# Side-chain chemistry at a nanobody interface with BnaA01g32690D

A hydrophobic surface bordered by charges poses a double problem: a binder must cover the nonpolar side chains without burying a charge that has no partner. The largely helical site on the plant protein BnaA01g32690D, approached here with a 122-residue nanobody, was such a surface. All structures and outcomes below were predicted by computation, and none was tested experimentally.

Target sequence: MEGGEEAGAEIMVDSKDLQQQSKALDKLTDRVEDRQLDSNRVQSAMASIAASREADLNAKRLREKELASVKINAADVELIVNELELEKNVVERTLREHKGDAVAATRELLSRYPL

Starting nanobody: QVQLQESGGGLVQAGGSLRLSCAASGNIGIILNMGWYRQAPGKEREFVASISILGRTKYADSVKGRFTISRDNAKNTVYLQMNSLKPEDTAVYYCAVPLLRRPPYPDRGDYWGQGTQVTVSS

The predicted pose of the binder on its target:
């Protein structure tokens, strides 16, 4: 108890005990609030991660559909495949990624598979 | 916009040698293959030799062992060394380059030079 302990040994002991008791309660209260806030942060982060993954999957599906629709020239595919000795699927995808620009696609393929 | 300039043709006696060159210039992008073709009077244009960017060569049977194709990628130039020439080799020799498409382009076709005359006399 605060007043009795400050006035003498017994008063100082009571005040210190109350002060220590008050600090312990404050720390306990803070820890409970921190754990609850941390649990809310984890739940919010998990929901955000799940939403981001679904958006990424949907974006990937849309990109694959868009890539499949890109027009590419068969003569460019055959020339690049034959002269660079690469797999047809690799060449076709690279051409689609470059919107049918065979020079840009070939430059990337040469960077990826050096002579 | 792309130009192919052949040179090195002329008149030579049978058993002689010539070296043809074809330099590509302009907005050519990447040249994956360069080749030589020839056309004698009254005959169809025929394949002679080609060389890929990887250095792989191909030859018509009629010139194997006598002709050697090479390229200088830094100069975008192809060469045809023609040895042991025969009167049957007399033709206009054309350089050809299949070019890759770049938007916005006209359709890709093989680009051809104007040709250089090779005449082998008996």
């Amino acid at each position: 108890m605060e007043g009795g302990e400050e006035a003498g040994a017994e008063i100082m002991v009571d005040s210190k005990d109350l002060q220590q008791q008050s600090k312990a309660l404050d720390k306990l209260t803070d820890r409970v609030e921190d754990r609850q806030l941390d649990s809310n942060r984890v739940q919010s982060a998990m929901a955000s991660i799940a939403a981001s993954r679904e958006a990424d999957l949907n974006a990937k599906r849309l990109r694959e559909k868009e890539l499949a629709s890109v027009k590419i020239n068969a003569a460019d595919v055959e020339l690049i495949v034959n002269e660079l000795e690469l797999e047809k699927n690799v060449v076709e995808r690279t051409l689609r990624e470059h919107k049918g620009d065979a020079v840009a696609a070939t430059r990337e393929l040469l960077s990826r598979y050096p002579l | 916009q792309v130009q192919l300039q052949e040179s090195g043709g002329g008149l030579v006696q049978a058993g002689g040698s010539l070296r043809l060159s074809c330099a590509a210039s302009g907005n050519i992008g990447i040249i994956l293959n360069m080749g030589w073709y020839r056309q004698a009077p009254g005959k169809e244009r025929e394949f002679v030799a080609s060389i890929s960017i990887l250095g792989r060569t191909k030859y018509a049977d009629s010139v194997k062992g006598r002709f050697t194709i090479s390229r200088d990628n830094a100069k975008n130039t192809v060469y045809l060394q023609m040895n042991s020439l025969k009167p049957e080799d007399t033709a206009v020799y054309y350089c050809a380059v299949p070019l890759l498409r770049r938007p916005p382009y006209p359709d890709r076709g093989d680009y051809w030079g104007q040709g250089t005359q090779v005449t082998v006399s008996s």

Numbering is sequential along each chain, without an antibody scheme. Initially, the binder's CDR1 placed Ile30 against the target's Val103, Thr106, Arg107 and Leu110, and Leu32 against its Leu79, Ile80, Glu83 and Leu84. CDR2 reached the target's Leu84, Glu85 and Leu115, while CDR3 set Leu100 between the helices carrying target residues Leu79 and Val103. Each candidate introduced substitutions into the running best, beginning with this design.

## 1. P98M and R102H

The P98M/R102H variant's predicted binding paralleled that of the running best. In CDR3, Met98 touched the target's Leu79 as proline had, while His102 kept the contact with target Val103 and added a hydrogen bond to target Arg107. The binder's Leu32 and Ile53 lost hydrophobic contacts, perhaps offsetting that bond. The starting design was retained.

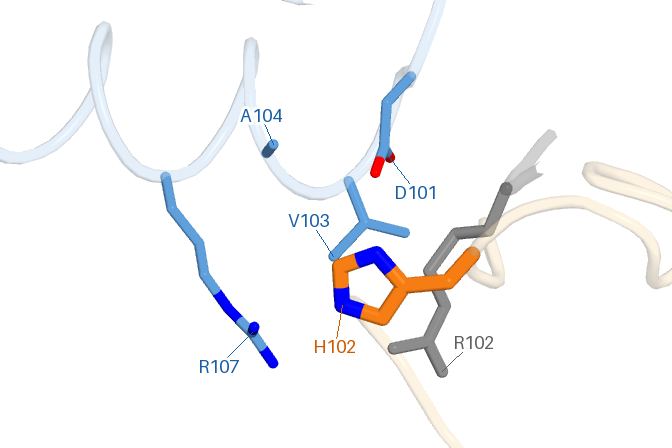
R102H near target Asp101, Val103 and Arg107, with the old side chain gray, the new one orange and target residues blue. Dashes in these pictures mark polar contacts in a single prediction; the text counts only contacts that most of the models share.

## 2. N33R, P98L and R101L

Comparing N33R/P98L/R101L with the running best, the predicted advantage went to the variant. At CDR1 position 33, arginine replaced asparagine's hydrogen bond to the target's Glu83 with a salt bridge. Leu98 covered the target's Glu83 as well as Leu79. Leu101 only grazed target Val103, giving up arginine's hydrogen bonds to target Asn73 and Ala102.

Charge pairing and broader packing plausibly outweighed those losses, although no substitution was isolated. All three were carried forward. In this new running best, the binder's Arg108 paired with target Asp76, and its Arg102 lay near target Arg107.

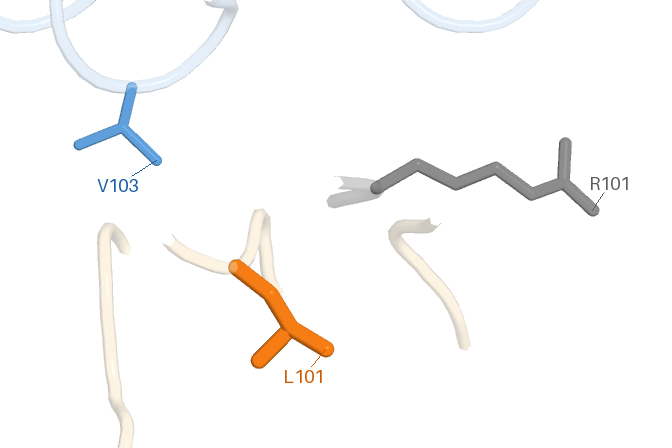
R101L near target Val103, with the old binder superimposed on the new pose.

## 3. R56Y and L98Y

The predicted outcome of R56Y/L98Y was a large loss of binding. Arg56 in CDR2 had formed a salt bridge with the target's Glu85, which neutral tyrosine cannot reproduce, and Leu98 had rested on target Leu79 and Glu83. The variant could not be placed reliably, so lost charge and added bulk remained only possible explanations.

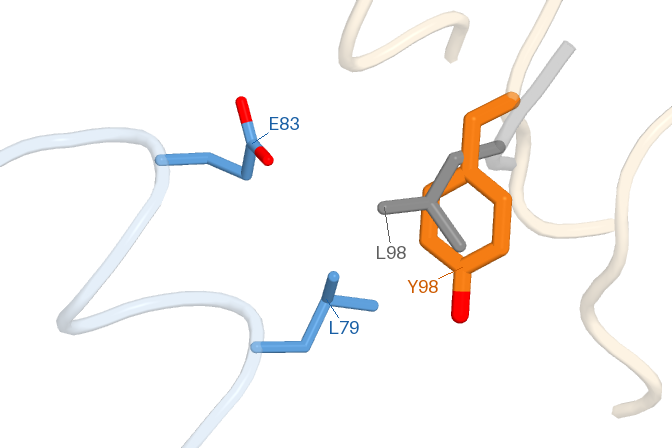
L98Y with target Leu79 and Glu83.

## 4. L32F, S52D and R108K

The L32F/S52D/R108K variant was predicted to bind about as well as the running best. Phe32 kept leucine's contacts with target Leu79 and Glu83 and extended to Leu84 and Thr106. In CDR2, Ser52 had brushed target Glu83, whereas Asp52 made no lasting contact. Lys108 preserved the salt bridge to target Asp76. The extra aromatic packing brought no net benefit in this combination, and nothing was carried forward.

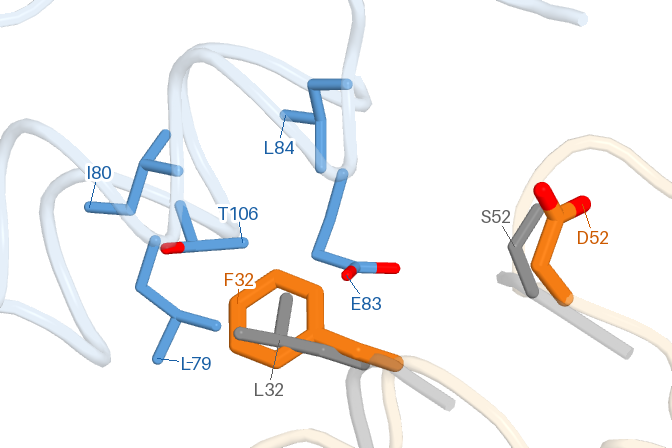
L32F and S52D with target Leu79, Ile80, Glu83, Leu84 and Thr106.

## 5. G29S, S52T and R108M

Between G29S/S52T/R108M and the running best, predictions strongly favored the running best. No dependable binding geometry emerged. Gly29 in CDR1 and Ser52 had made only marginal contacts, but Arg108 had packed on target Leu79 and paired with Asp76. Methionine could not supply that charge, and replacing glycine may also have strained CDR1.

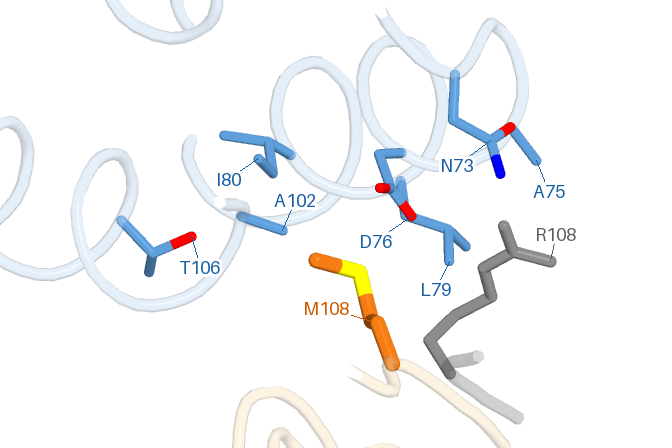
R108M with target residues including Ala75, Asp76 and Leu79.

## 6. I30T and R33K

The modelled result of I30T/R33K was much weaker binding, with no trustworthy pose. Ile30 had lain against the target's Val103, Thr106 and Arg107, and threonine offered a smaller, more polar surface. Lysine kept the charge of Arg33 but lacked the guanidinium group that had paired with target Glu83. Either change could have been responsible.

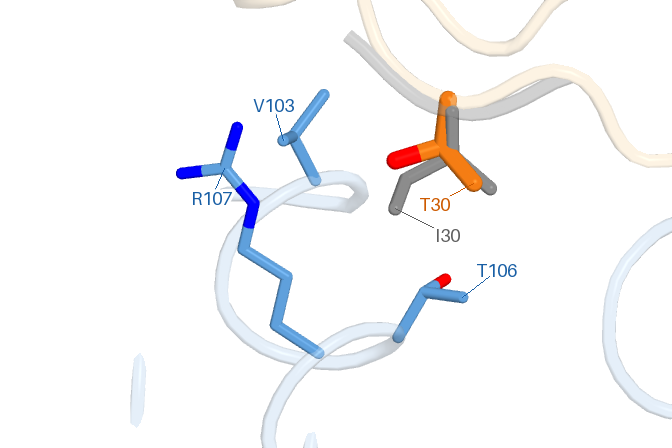
I30T with target Val103, Thr106 and Arg107.

## 7. L54F, L98A and L100I

The L54F/L98A/L100I variant underperformed the running best in predicted binding. In CDR2, Phe54 kept the contact with target Leu84 but left Glu85 and Leu115 for Leu86, Leu109, Leu110 and Tyr113, and the binder's Arg56 lost its salt bridge. Ala98 no longer reached target Leu79, which Ile100 now touched. The new hydrophobic contacts apparently did not compensate for the disrupted ones.

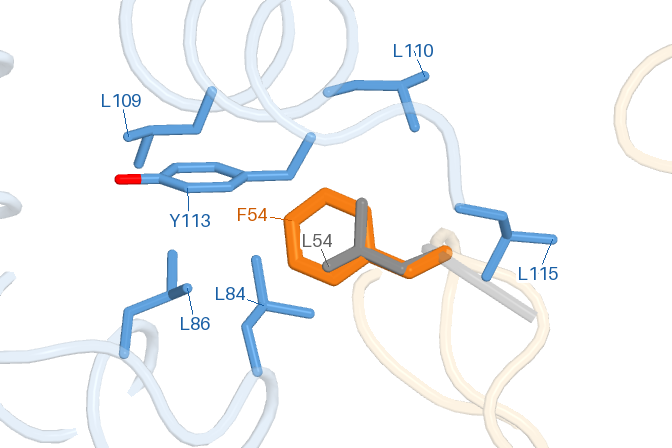
L54F among target Leu84, Leu86, Leu109, Leu110, Tyr113 and Leu115, with the old binder superimposed on the new pose.

## 8. G29V, R33K and R108K

For G29V/R33K/R108K against the running best, the computed advantage lay with the running best by a wide margin. Val29, like glycine, scarcely met the target. Lys33 only skimmed target Glu83 and Lys108 made no persistent contact, so both salt bridges disappeared. Lys108 had reached target Asp76 in candidate 4, which suggested that the problem lay at position 29 or 33, or in the combination.

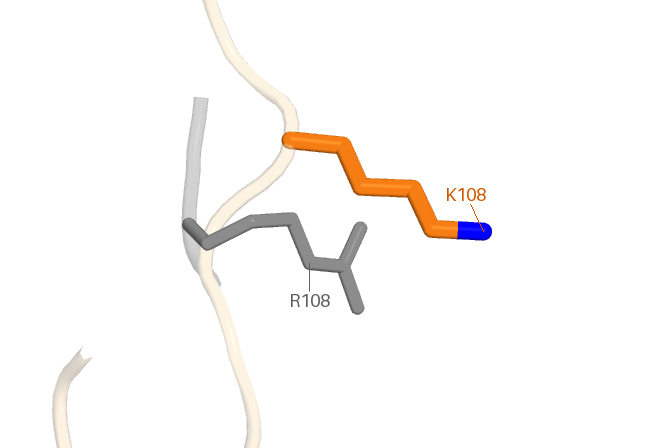
R108K, with the old binder superimposed on the new pose and no target residue near enough to draw.

## 9. L32F, L100Y and L101E

The predicted outcome of L32F/L100Y/L101E was no real change in binding. Phe32 again extended to target Leu84 and Thr106. Tyr100 gave up leucine's contact with target Ile80 but gained packing on Asp76, Leu79 and Val103, and hydrogen-bonded to Asp76. Glu101 remained peripheral. The binder's Arg33 and Leu98 stopped packing on target Glu83, possibly cancelling the gains, and the running best stood.

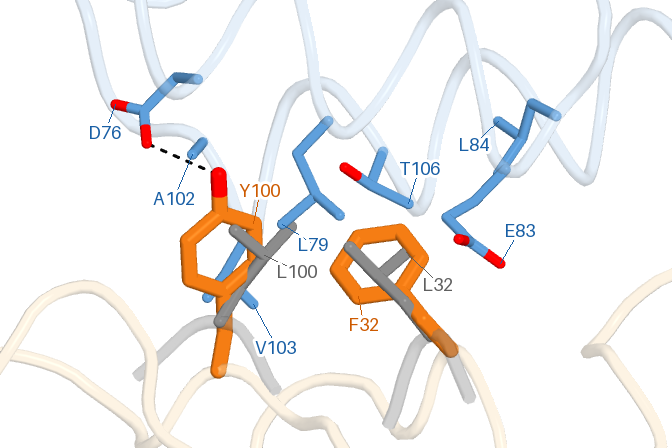
L100Y and L32F with target residues including Asp76, Leu79, Glu83 and Val103.

## 10. L98Y and L100Y

The L98Y/L100Y variant's modelled binding fell short of the running best. Tyr100 made the same contacts as in candidate 9. Tyr98 kept target Leu79 but lost Glu83, as did the binder's Leu32. Together with candidate 3, this suggested that tyrosine suited position 98 poorly, though it was never tried alone.

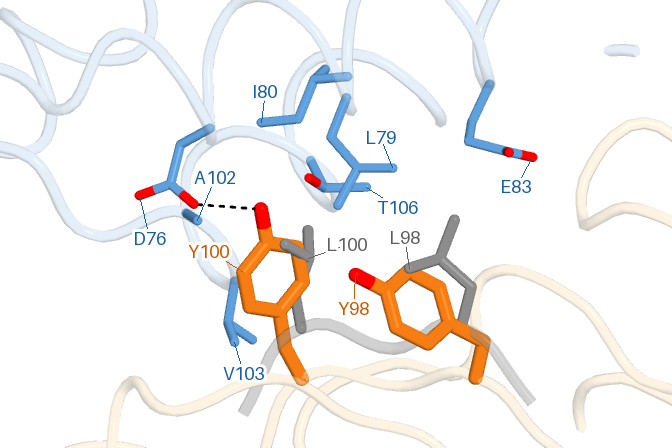
L100Y and L98Y with target residues including Asp76, Leu79, Ile80 and Glu83.

## 11. I30V, L32S and R102K

Set against I30V/L32S/R102K, the running best held a large predicted advantage. The variant's position on the target was unresolved. Valine shortened the side chain that had met target Val103 and Thr106, and serine removed the nonpolar cover over target Leu79. Lys102 retained the positive charge that had sat near target Arg107. Reduced CDR1 packing was a plausible cause.

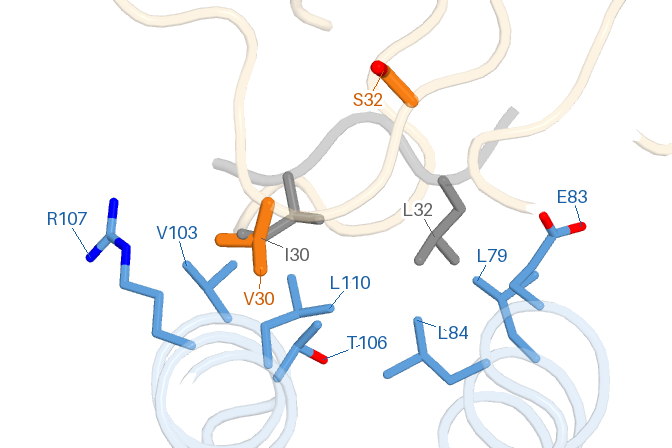
I30V and L32S with target residues including Leu79, Glu83, Val103 and Thr106.

## 12. L54F, R56K and R102W

The computed outcome of L54F/R56K/R102W was a steep loss of binding. Phe54 exchanged a contact with target Glu85 for one with Leu110, and Lys56 preserved the salt bridge to Glu85. Trp102 replaced a charge near target Arg107 with packing on that residue and Val103. These apparently reasonable contacts did not explain the loss.

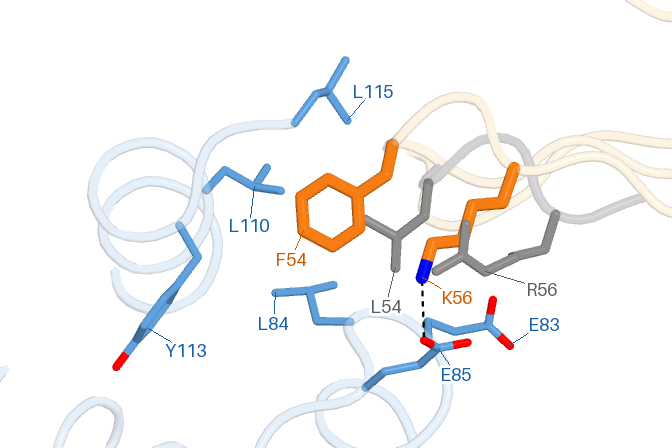
L54F and R56K with target residues including Leu84, Glu85, Leu110 and Leu115.

## 13. G29H, R33N and L98R

The G29H/R33N/L98R variant was predicted to bind far less well than the running best, and gave no credible pose. Histidine added bulk where glycine had lightly touched target Val103 and Arg107. Restoring Asn33 removed the charge facing target Glu83, while Arg98 introduced one where leucine had covered target Leu79. Their separate effects could not be distinguished.

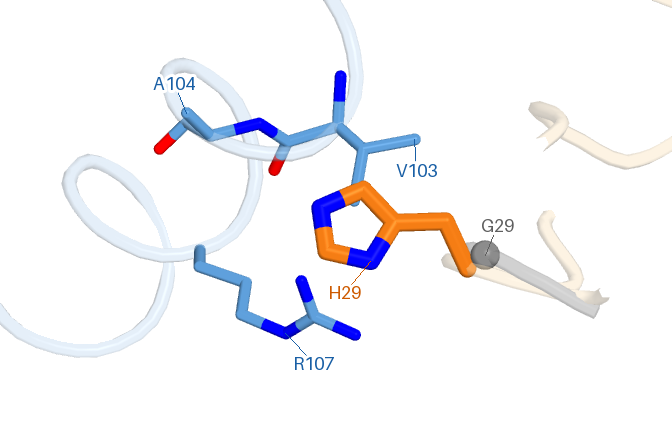
G29H near target Val103, Ala104 and Arg107, with the variant superimposed on the earlier design's pose.

## 14. I30R, L32F and L54M

Comparing I30R/L32F/L54M with the running best, the predicted advantage went heavily to the running best. The variant's placement was uncertain. Phe32 had been tolerated in candidates 4 and 9, directing suspicion elsewhere. Arg30 brought positive charge to a position that had packed on target Arg107, and flexible Met54 replaced the leucine resting on target Leu84, Glu85 and Leu115.

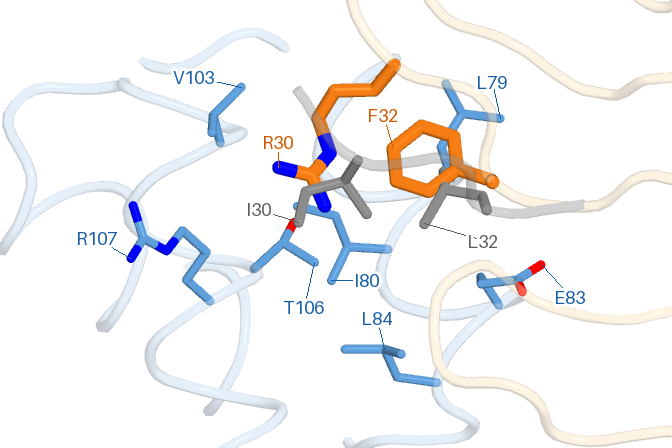
L32F and I30R with target residues including Leu79, Glu83, Val103 and Arg107.

## 15. L98G, L100I and R102E

The predicted outcome of L98G/L100I/R102E was a large loss of binding. Gly98 lost leucine's packing on target Leu79 and Glu83, and Ile100 shifted from target Ile80 and Ala102 to Leu79 and Val103. Glu102 turned a like-charge encounter with target Arg107 into a salt bridge, but this apparently could not make up for the altered packing.

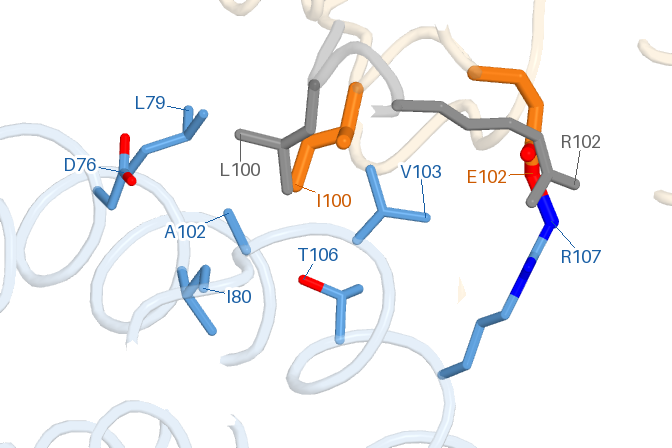
L100I and R102E with target residues including Leu79, Ile80, Val103 and Arg107.

## 16. R102S and P106G

The R102S/P106G variant outperformed the running best in predicted binding. Ser102 removed the positive charge near target Arg107 and hydrogen-bonded to target Asp101, while the binder's Leu100 gained contact with target Thr106. Neither proline nor glycine at binder position 106 made steady contact, although glycine may have let CDR3 relax. Charge relief alone was an incomplete explanation, since candidates 12 and 15 had also removed Arg102. Both substitutions were kept, with their contributions unresolved.

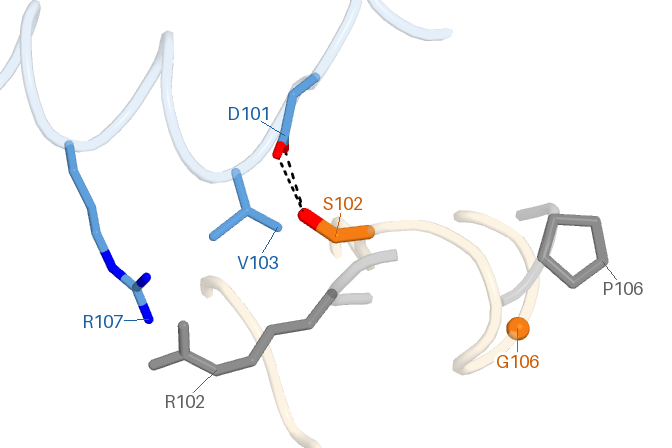
R102S and P106G with target Asp101, Val103 and Arg107.

## The final design and the requirements of the site

Candidate 16 was the best design overall, carrying N33R, P98L, R101L, R102S and P106G. It was predicted to bind far better than the starting nanobody, although confidence in its modelled interface was only moderate.

Final nanobody: QVQLQESGGGLVQAGGSLRLSCAASGNIGIILRMGWYRQAPGKEREFVASISILGRTKYADSVKGRFTISRDNAKNTVYLQMNSLKPEDTAVYYCAVLLLLSPPYGDRGDYWGQGTQVTVSS

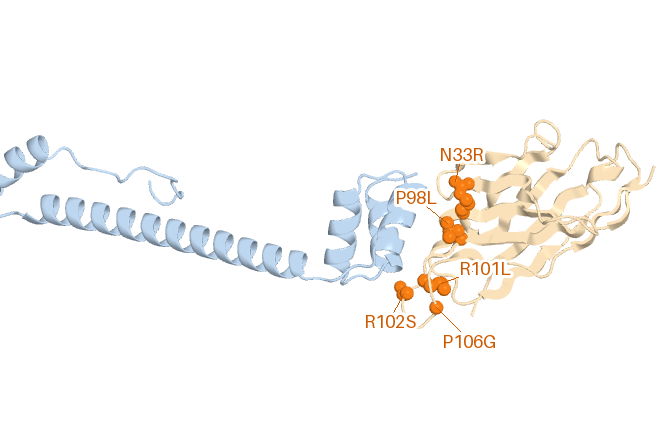
The final complex, with the target pale blue, the binder pale orange and side chains differing from the start shown as orange spheres.

Because substitutions always came in groups, preferences at individual positions were inferences. The predictions favored aliphatic binder residues over the target's nonpolar surface: Ile30 on Val103 and Thr106, Leu32 and Leu98 on Leu79, Leu54 on Leu84 and Leu115, and Leu100 on Ile80, Ala102 and Thr106. Phe32 and Tyr100 were tolerated in some combinations without a net gain.

Around this core, the predictions favored binder arginines at positions 33, 56 and 108, paired respectively with the target's Glu83, Glu85 and Asp76, and a small polar serine at position 102 facing target Asp101. They argued against replacing the binder's Gly29, Ile30, Arg33 or Leu54, against shrinking Leu32, and against small, aromatic or charged residues at position 98. Additional contacts appeared to be of little use when they came at the cost of the existing packing and salt bridges.